Side chain changes in a minibinder against a cytochrome c domain

The target is a cytochrome c domain-containing protein from Pseudomonadota.

Target sequence: MKRSIISAALMIVSVSCFAADNNQDLGKQVYKKWCAPCHAPGDLYPGTLALRAKYKGALPDALEQRTDLNPEMVRYFVRNGVTIMPFFRKTEISDAELNAVADFLTKQPTKQ

Starting binder sequence: EPSERDLREMRRAFYEEARRRLSPEAYRRSKRLLDHEGDGMGPQLYRRYRRNPRRYIDLFMDEFEALEQ

Modelled complex:
Amino acid sequence: MKRSIISAALMIVSVSCFAADNNQDLGKQVYKKWCAPCHAPGDLYPGTLALRAKYKGALPDALEQRTDLNPEMVRYFVRNGVTIMPFFRKTEISDAELNAVADFLTKQPTKQ
Amino acid sequence: EPSERDLREMRRAFYEEARRRLSPEAYRRSKRLLDHEGDGMGPQLYRRYRRNPRRYIDLFMDEFEALEQ
Repeated sequence: MKRSIISAALMIVSVSCFAADNNQDLGKQVYKKWCAPCHAPGDLYPGTLALRAKYKGALPDALEQRTDLNPEMVRYFVRNGVTIMPFFRKTEISDAELNAVADFLTKQPTKQ
Repeated sequence: EPSERDLREMRRAFYEEARRRLSPEAYRRSKRLLDHEGDGMGPQLYRRYRRNPRRYIDLFMDEFEALEQ
């Protein structure tokens, strides 16, 4: 009578392990792969240099250091590009990945 | 989709213009960037480049020159 319960517990454990990944980890991975090659801190990155030229110290040059970013802005520029920034297709950055990196870059402090 | 040859030709065009237009310091900065960081983004850069290669290269060079001001 107790044998059926054990099988159900194994399926729950598998789901729990998969759910341990969060949007911040995914957003960070997407950022490192697709954004940091141009937007990392320093003088070697064309996106960072372009923003330095645009804002001239009024805002941080590196996107990771910005506190004013808006998730809709991030989604818009990733899908459309701007000036030298290319656009990215859904086959390159999926909608889920785009939402994750937008949340990562806007640093939503929902946990406090 | 761009071939490997397409990406190499685009990169060569960037290097040639950078060498021609930029100061020695700006060229060294752009070359290090183009040698290491831009290659991972080749296909995405190429989609912008192929629409108007001259204009896209000029936008890049303008950014590098502006940083010397």

All structures and outcomes here are computed predictions, with no experimental confirmation.

Let's talk about the binder mutations Glu37 to Tyr and Phe60 to Trp. Together they help predicted binding, and this mutant becomes the running best. Glu37 has no stable partner, whereas Tyr37 lies against target Cys38 and Pro46. Trp60 covers target Pro46 and Ile84, as Phe60 does. Neither mutation can take the credit alone.

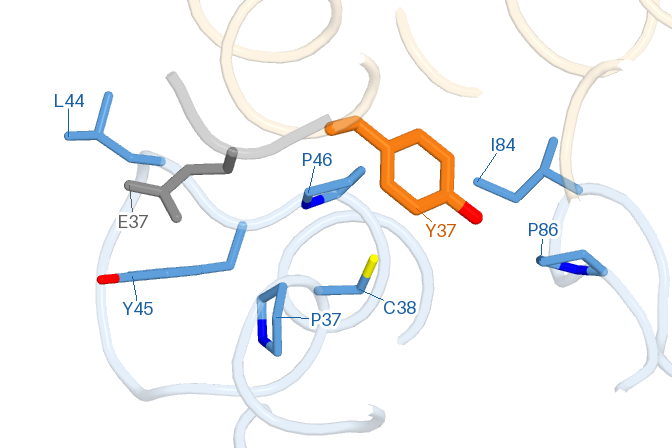
Glu37 to Tyr, with the old side chain gray, the new one orange, and target residues including Cys38 and Pro46 blue. These views use one predicted model apiece and draw its polar contacts as dashes; the description keeps to bonds found in a majority of the models.

When introduced into this binder, Gly40 to Lys has little effect on predicted binding. Lysine reaches target Pro37 where glycine makes no lasting contact, but the extra touch brings no evident benefit, and Gly40 stays.

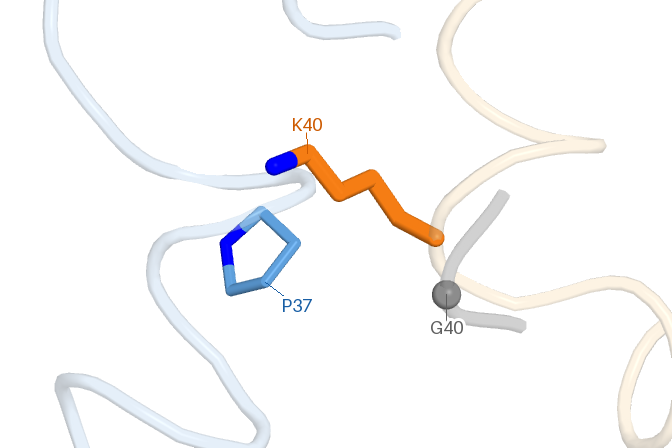
Gly40 to Lys beside target Pro37.

With Arg47 to Met and Arg48 to Val, the binder likely ranks far below the running best. The arginines hydrogen bond to the backbone of target Thr83, Met85 and Phe87, and Arg47 forms a salt bridge with target Glu92. Hydrophobic side chains can do neither, a plausible explanation, though the mutant cannot be reliably placed on the target.

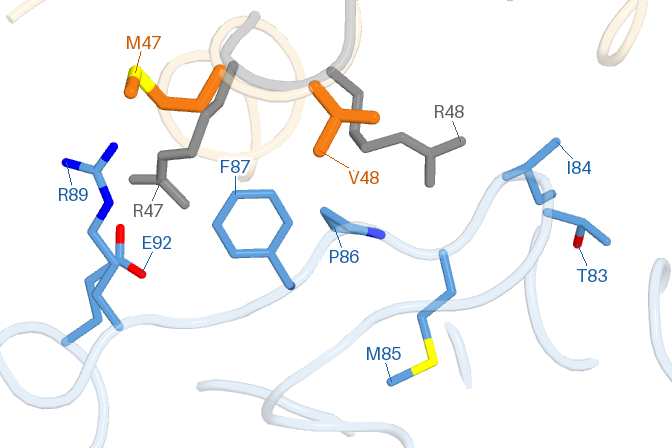
Arg47 to Met and Arg48 to Val, overlaid on the earlier pose near target Thr83, Met85, Phe87 and Glu92.

Let's talk about Gln44 to His. It hurts predicted binding. Histidine keeps glutamine's contacts with target Pro86, Phe88 and Glu92, hydrogen bond included, and adds target Trp34, so the contacts don't explain the drop.

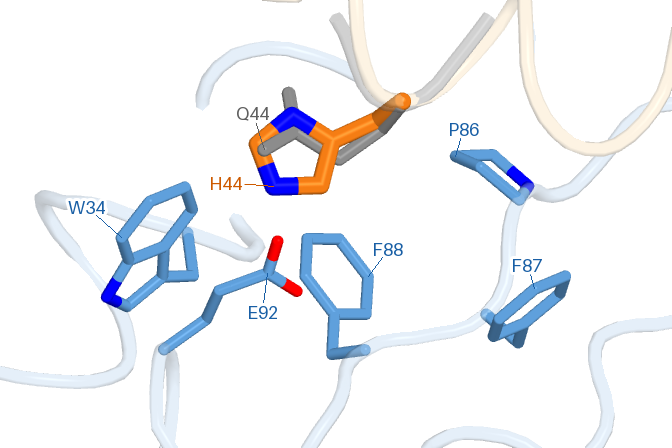
Gln44 to His among target Trp34, Pro86, Phe88 and Glu92.

When introduced into this binder, Trp60 to Val impairs modelled binding. Valine still meets target Ile84 but loses target Pro46, and binder Glu63 loses touch with target Ala50. Valine is probably too small to cover the surface that an aromatic ring spans.

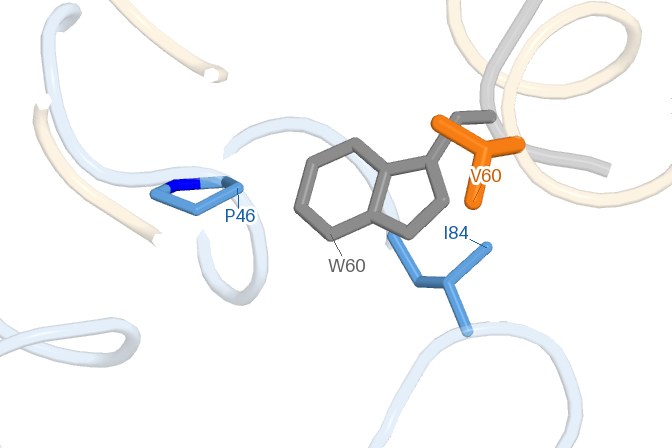
Trp60 to Val beside target Pro46 and Ile84.

With Tyr37 to Val, the binder likely ranks far below the running best. The ring that meets target Cys38 and Pro46 is gone, and the bound arrangement becomes uncertain. Lost packing is only one candidate cause: valine branches close to the backbone and may fit this spot in the helix badly.

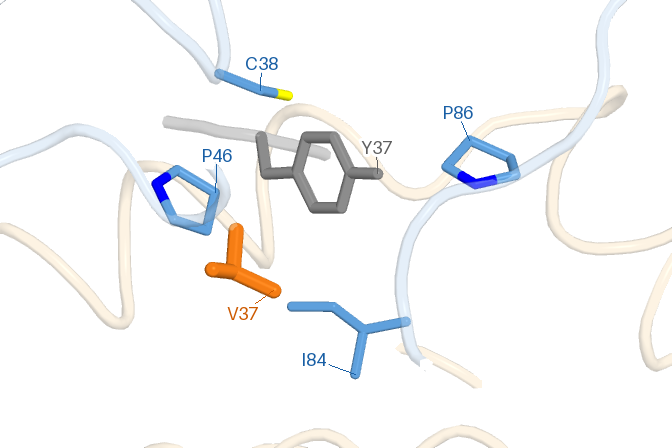
Tyr37 to Val, overlaid on the earlier pose near target Cys38 and Pro46.

Let's talk about Leu59 to His. It hurts predicted binding badly. Leu59, in the binder's third helix, rests against target Thr83. A rigid polar ring may fit poorly there, but the mutant yields no dependable complex to check.

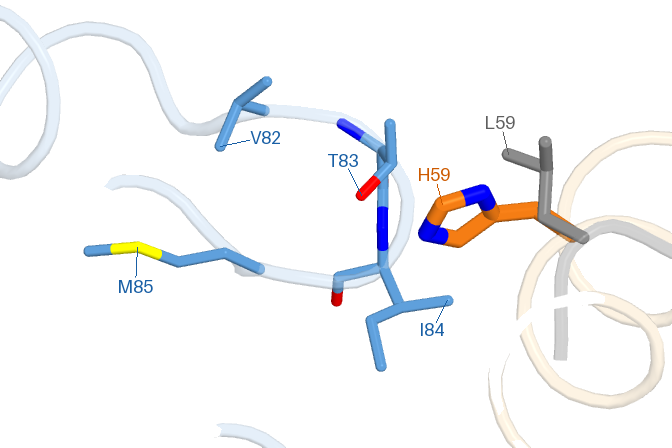
Leu59 to His, overlaid on the earlier pose near target Thr83 and Ile84.

When introduced into this binder, Glu63 to Leu greatly improves predicted binding and joins the running best. Glutamate sits against target Ala50 and Ile84, while leucine touches only Ala50. The gain probably comes from better-matched chemistry, since pressing a charge against nonpolar residues costs it favorable contact with water.

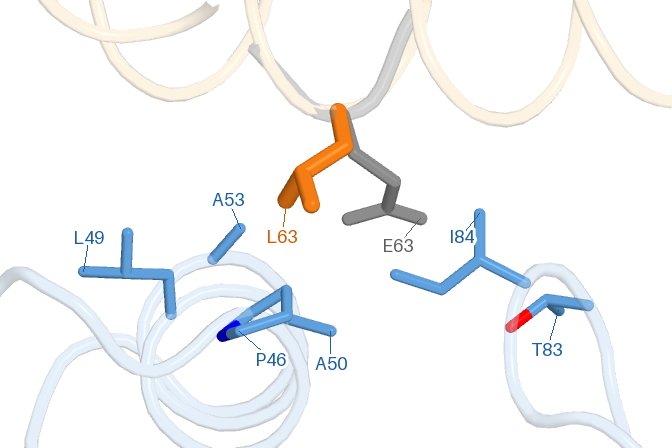
Glu63 to Leu near target Leu49, Ala50 and Ile84.

With Leu45 to Asp, the binder likely ranks far below the running best. Leu45 only grazes target Pro86, yet the mutant has no convincing bound position. Aspartate may put a charge in nonpolar surroundings or destabilize the binder's second helix.

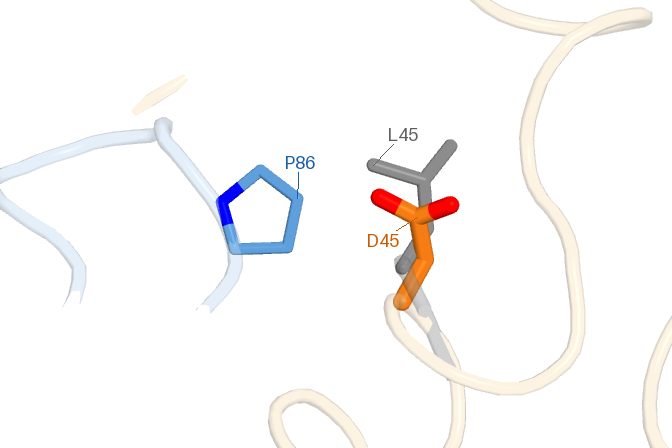
Leu45 to Asp, overlaid on the earlier pose beside target Pro86.

Let's talk about Arg47 to Glu and Arg48 to Tyr. Together they sharply weaken predicted binding. Glu47 forms a salt bridge with target Arg89 in place of the one with target Glu92. Tyr48 hydrogen bonds to the backbone of target Phe87, but arginine's bonds to target Thr83 and Met85 vanish. The new interactions apparently cannot replace the old.

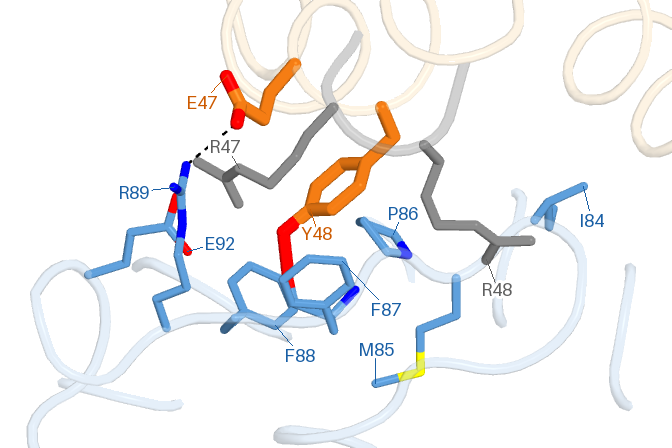
Arg47 to Glu and Arg48 to Tyr near target Met85, Phe87, Arg89 and Glu92.

When introduced together, Arg51 to Trp and Trp60 to Phe impair predicted binding. Trp51 gives up arginine's contact with target Phe87, and Phe60 misses target Pro46. Binder Arg48 also stops packing against target Pro86 and Phe87. Either mutation could be responsible in this comparison.

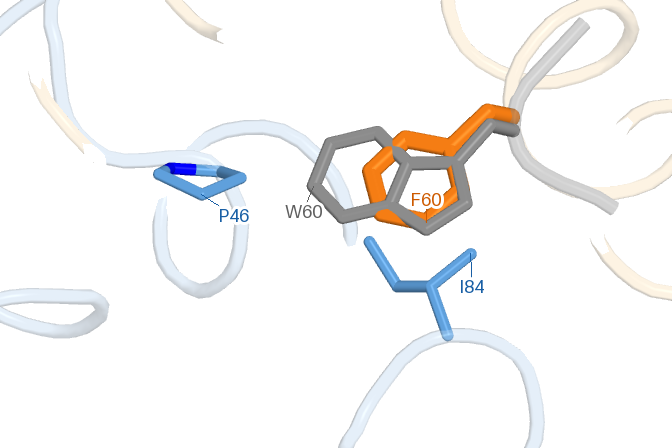
Trp60 to Phe beside target Pro46 and Ile84.

With Tyr37 to Lys, the binder likely ranks alongside the running best, which keeps Tyr37. Lysine drops the contacts with target Cys38 and Pro46 at no apparent cost. This suggests that valine's trouble here comes from its own shape more than from the missing ring.

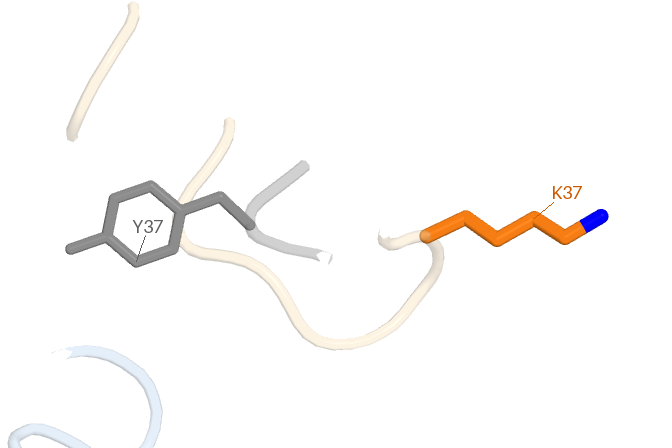
Tyr37 to Lys, with the old binder overlaid on the new pose and no target residue close enough to draw.

Let's talk about Tyr56 to Phe and Leu67 to Glu. The pair hurts predicted binding severely. Phe56 still touches target Ile84 but lacks the hydroxyl that bonds to its backbone. Glu67 gains a salt bridge with target Arg52 while setting a charge against target Leu49. The lost bond, the charge or both could be to blame.

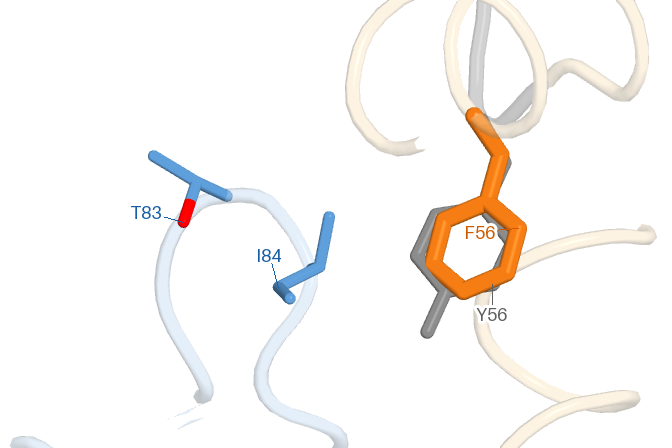
Tyr56 to Phe beside target Thr83 and Ile84.

When introduced into this binder, Leu33 to Val improves predicted binding and is carried forward. Valine keeps target Leu44 and Pro46 but releases target Tyr45 and Leu49. Binder His36 now meets target Leu44 and Tyr45, and binder Leu67 reaches target Ala53, so the shorter side chain may let other residues settle closer.

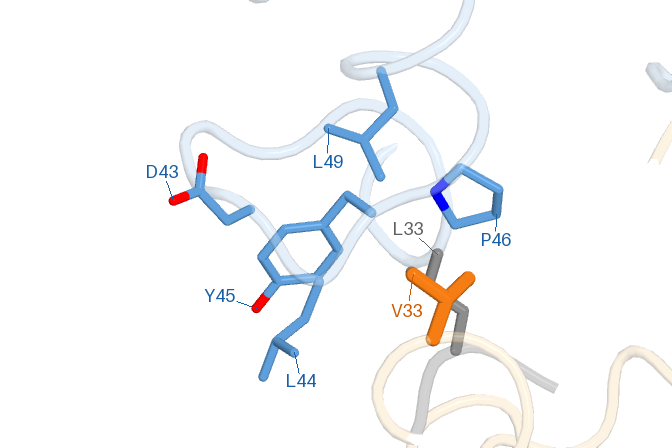
Leu33 to Val among target Leu44, Tyr45, Pro46 and Leu49.

With Tyr37 to Ala, the binder likely ranks above the running best, and takes its place. Alanine leaves target Cys38 and just brushes target Pro46. However, binder His36 gains a hydrogen bond to the backbone of target Pro37, and binder Val33 reaches target Leu49. A small, helix-friendly residue seems to make room for its neighbors.

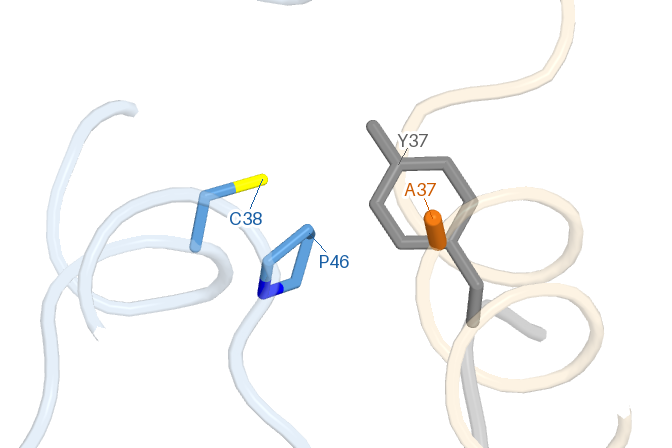
Tyr37 to Ala near target Cys38 and Pro46.

Let's talk about Trp60 to Phe on its own. It leaves predicted binding about the same, and Trp60 stays. Phenylalanine keeps target Ile84 and loses target Pro46, while binder Leu63 picks up target Leu49. This casts suspicion on Arg51 to Trp in the earlier pair, although the binder has since changed.

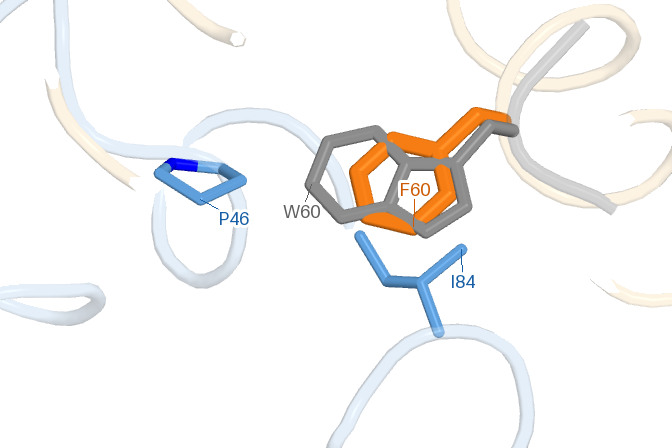
Trp60 to Phe next to target Pro46 and Ile84.

When introduced into this binder, Trp60 to Arg strongly impairs predicted binding, leaving no trustworthy bound structure. The nonpolar patch that tryptophan covers, target Pro46 and Ile84, presumably offers little to a charged group.

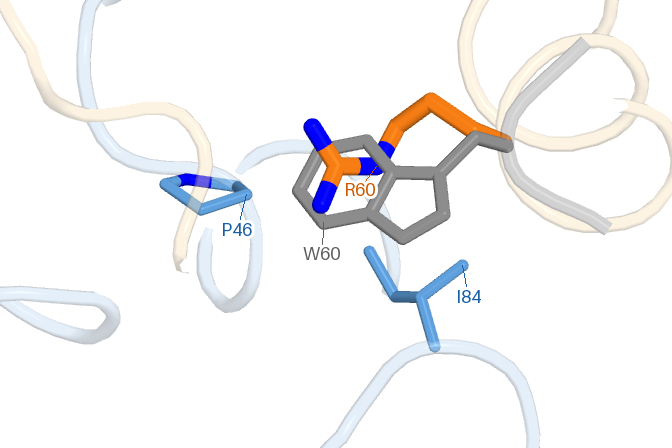
Trp60 to Arg, overlaid on the earlier pose beside target Pro46 and Ile84.

With His36 to Gln and Arg47 to Asp, the binder likely ranks alongside the running best, and neither is kept. Gln36 retains target Tyr45 but loses target Leu44 and the bond to target Pro37. Asp47 pairs with target Arg89 but sits near target Glu92, mirroring arginine's mix of attraction and repulsion. This tolerance hints that losing Arg48 is the larger problem when both arginines change.

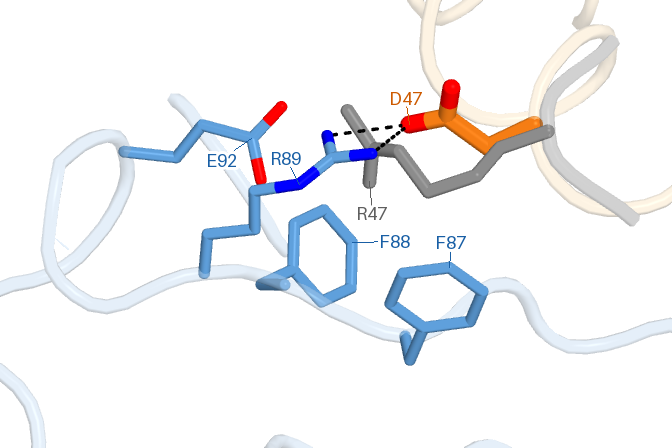
Arg47 to Asp near target Phe87, Arg89 and Glu92.

Let's talk about Gln44 to His with Leu59 to Glu. Predicted binding hardly changes, so the running best stands. His44 keeps the hydrogen bond to target Glu92 and again adds target Trp34, while Glu59 meets target Thr83 as leucine does. The contacts don't reveal why His44 is tolerated this time.

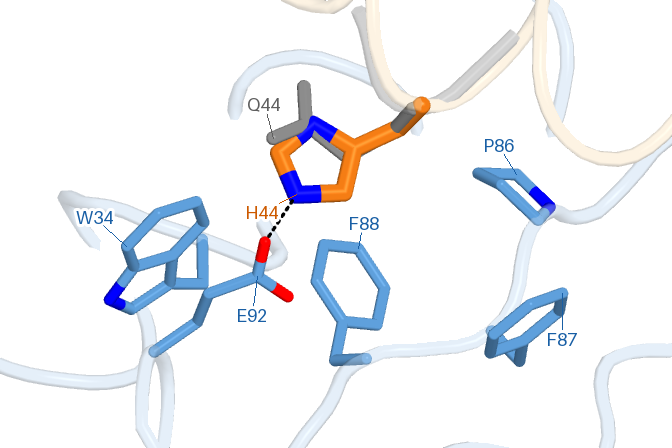
Gln44 to His near target Trp34, Pro86, Phe88 and Glu92.

The overall best design carries Leu33 to Val, Glu37 to Ala, Phe60 to Trp and Glu63 to Leu, and is predicted to bind far better than the start.

Final sequence: EPSERDLREMRRAFYEEARRRLSPEAYRRSKRVLDHAGDGMGPQLYRRYRRNPRRYIDLWMDLFEALEQ

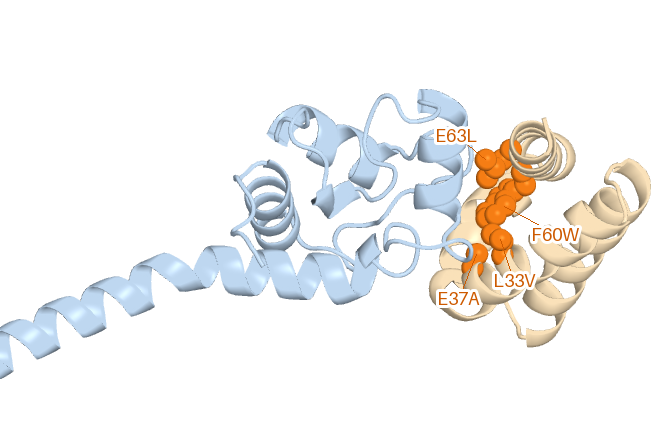
The final complex, with the target pale blue, the binder pale orange, and side chains that differ from the start as orange spheres.

The predictions favor a binder that covers the target's nonpolar surface around Pro46, Leu49, Ala50 and Ile84. On the binder, that means leucine over glutamate at 63, an aromatic ring at 60, and valine over leucine at 33, with Leu67 alongside. Alanine is preferred at 37, apparently leaving room for His36 to bond to the target.

They also favor keeping hydrogen bonds to the backbone of the target loop from Thr83 to Phe87, probably above all through binder Arg48 and Tyr56, though neither is tested alone. Binder Met41, Gln44 and Leu45 supply packing around target Trp34, Pro86 and Phe88, while binder position 47 appears to accept either charge. The single mutations to avoid most are valine at 37, aspartate at 45, histidine at 59 and arginine at 60.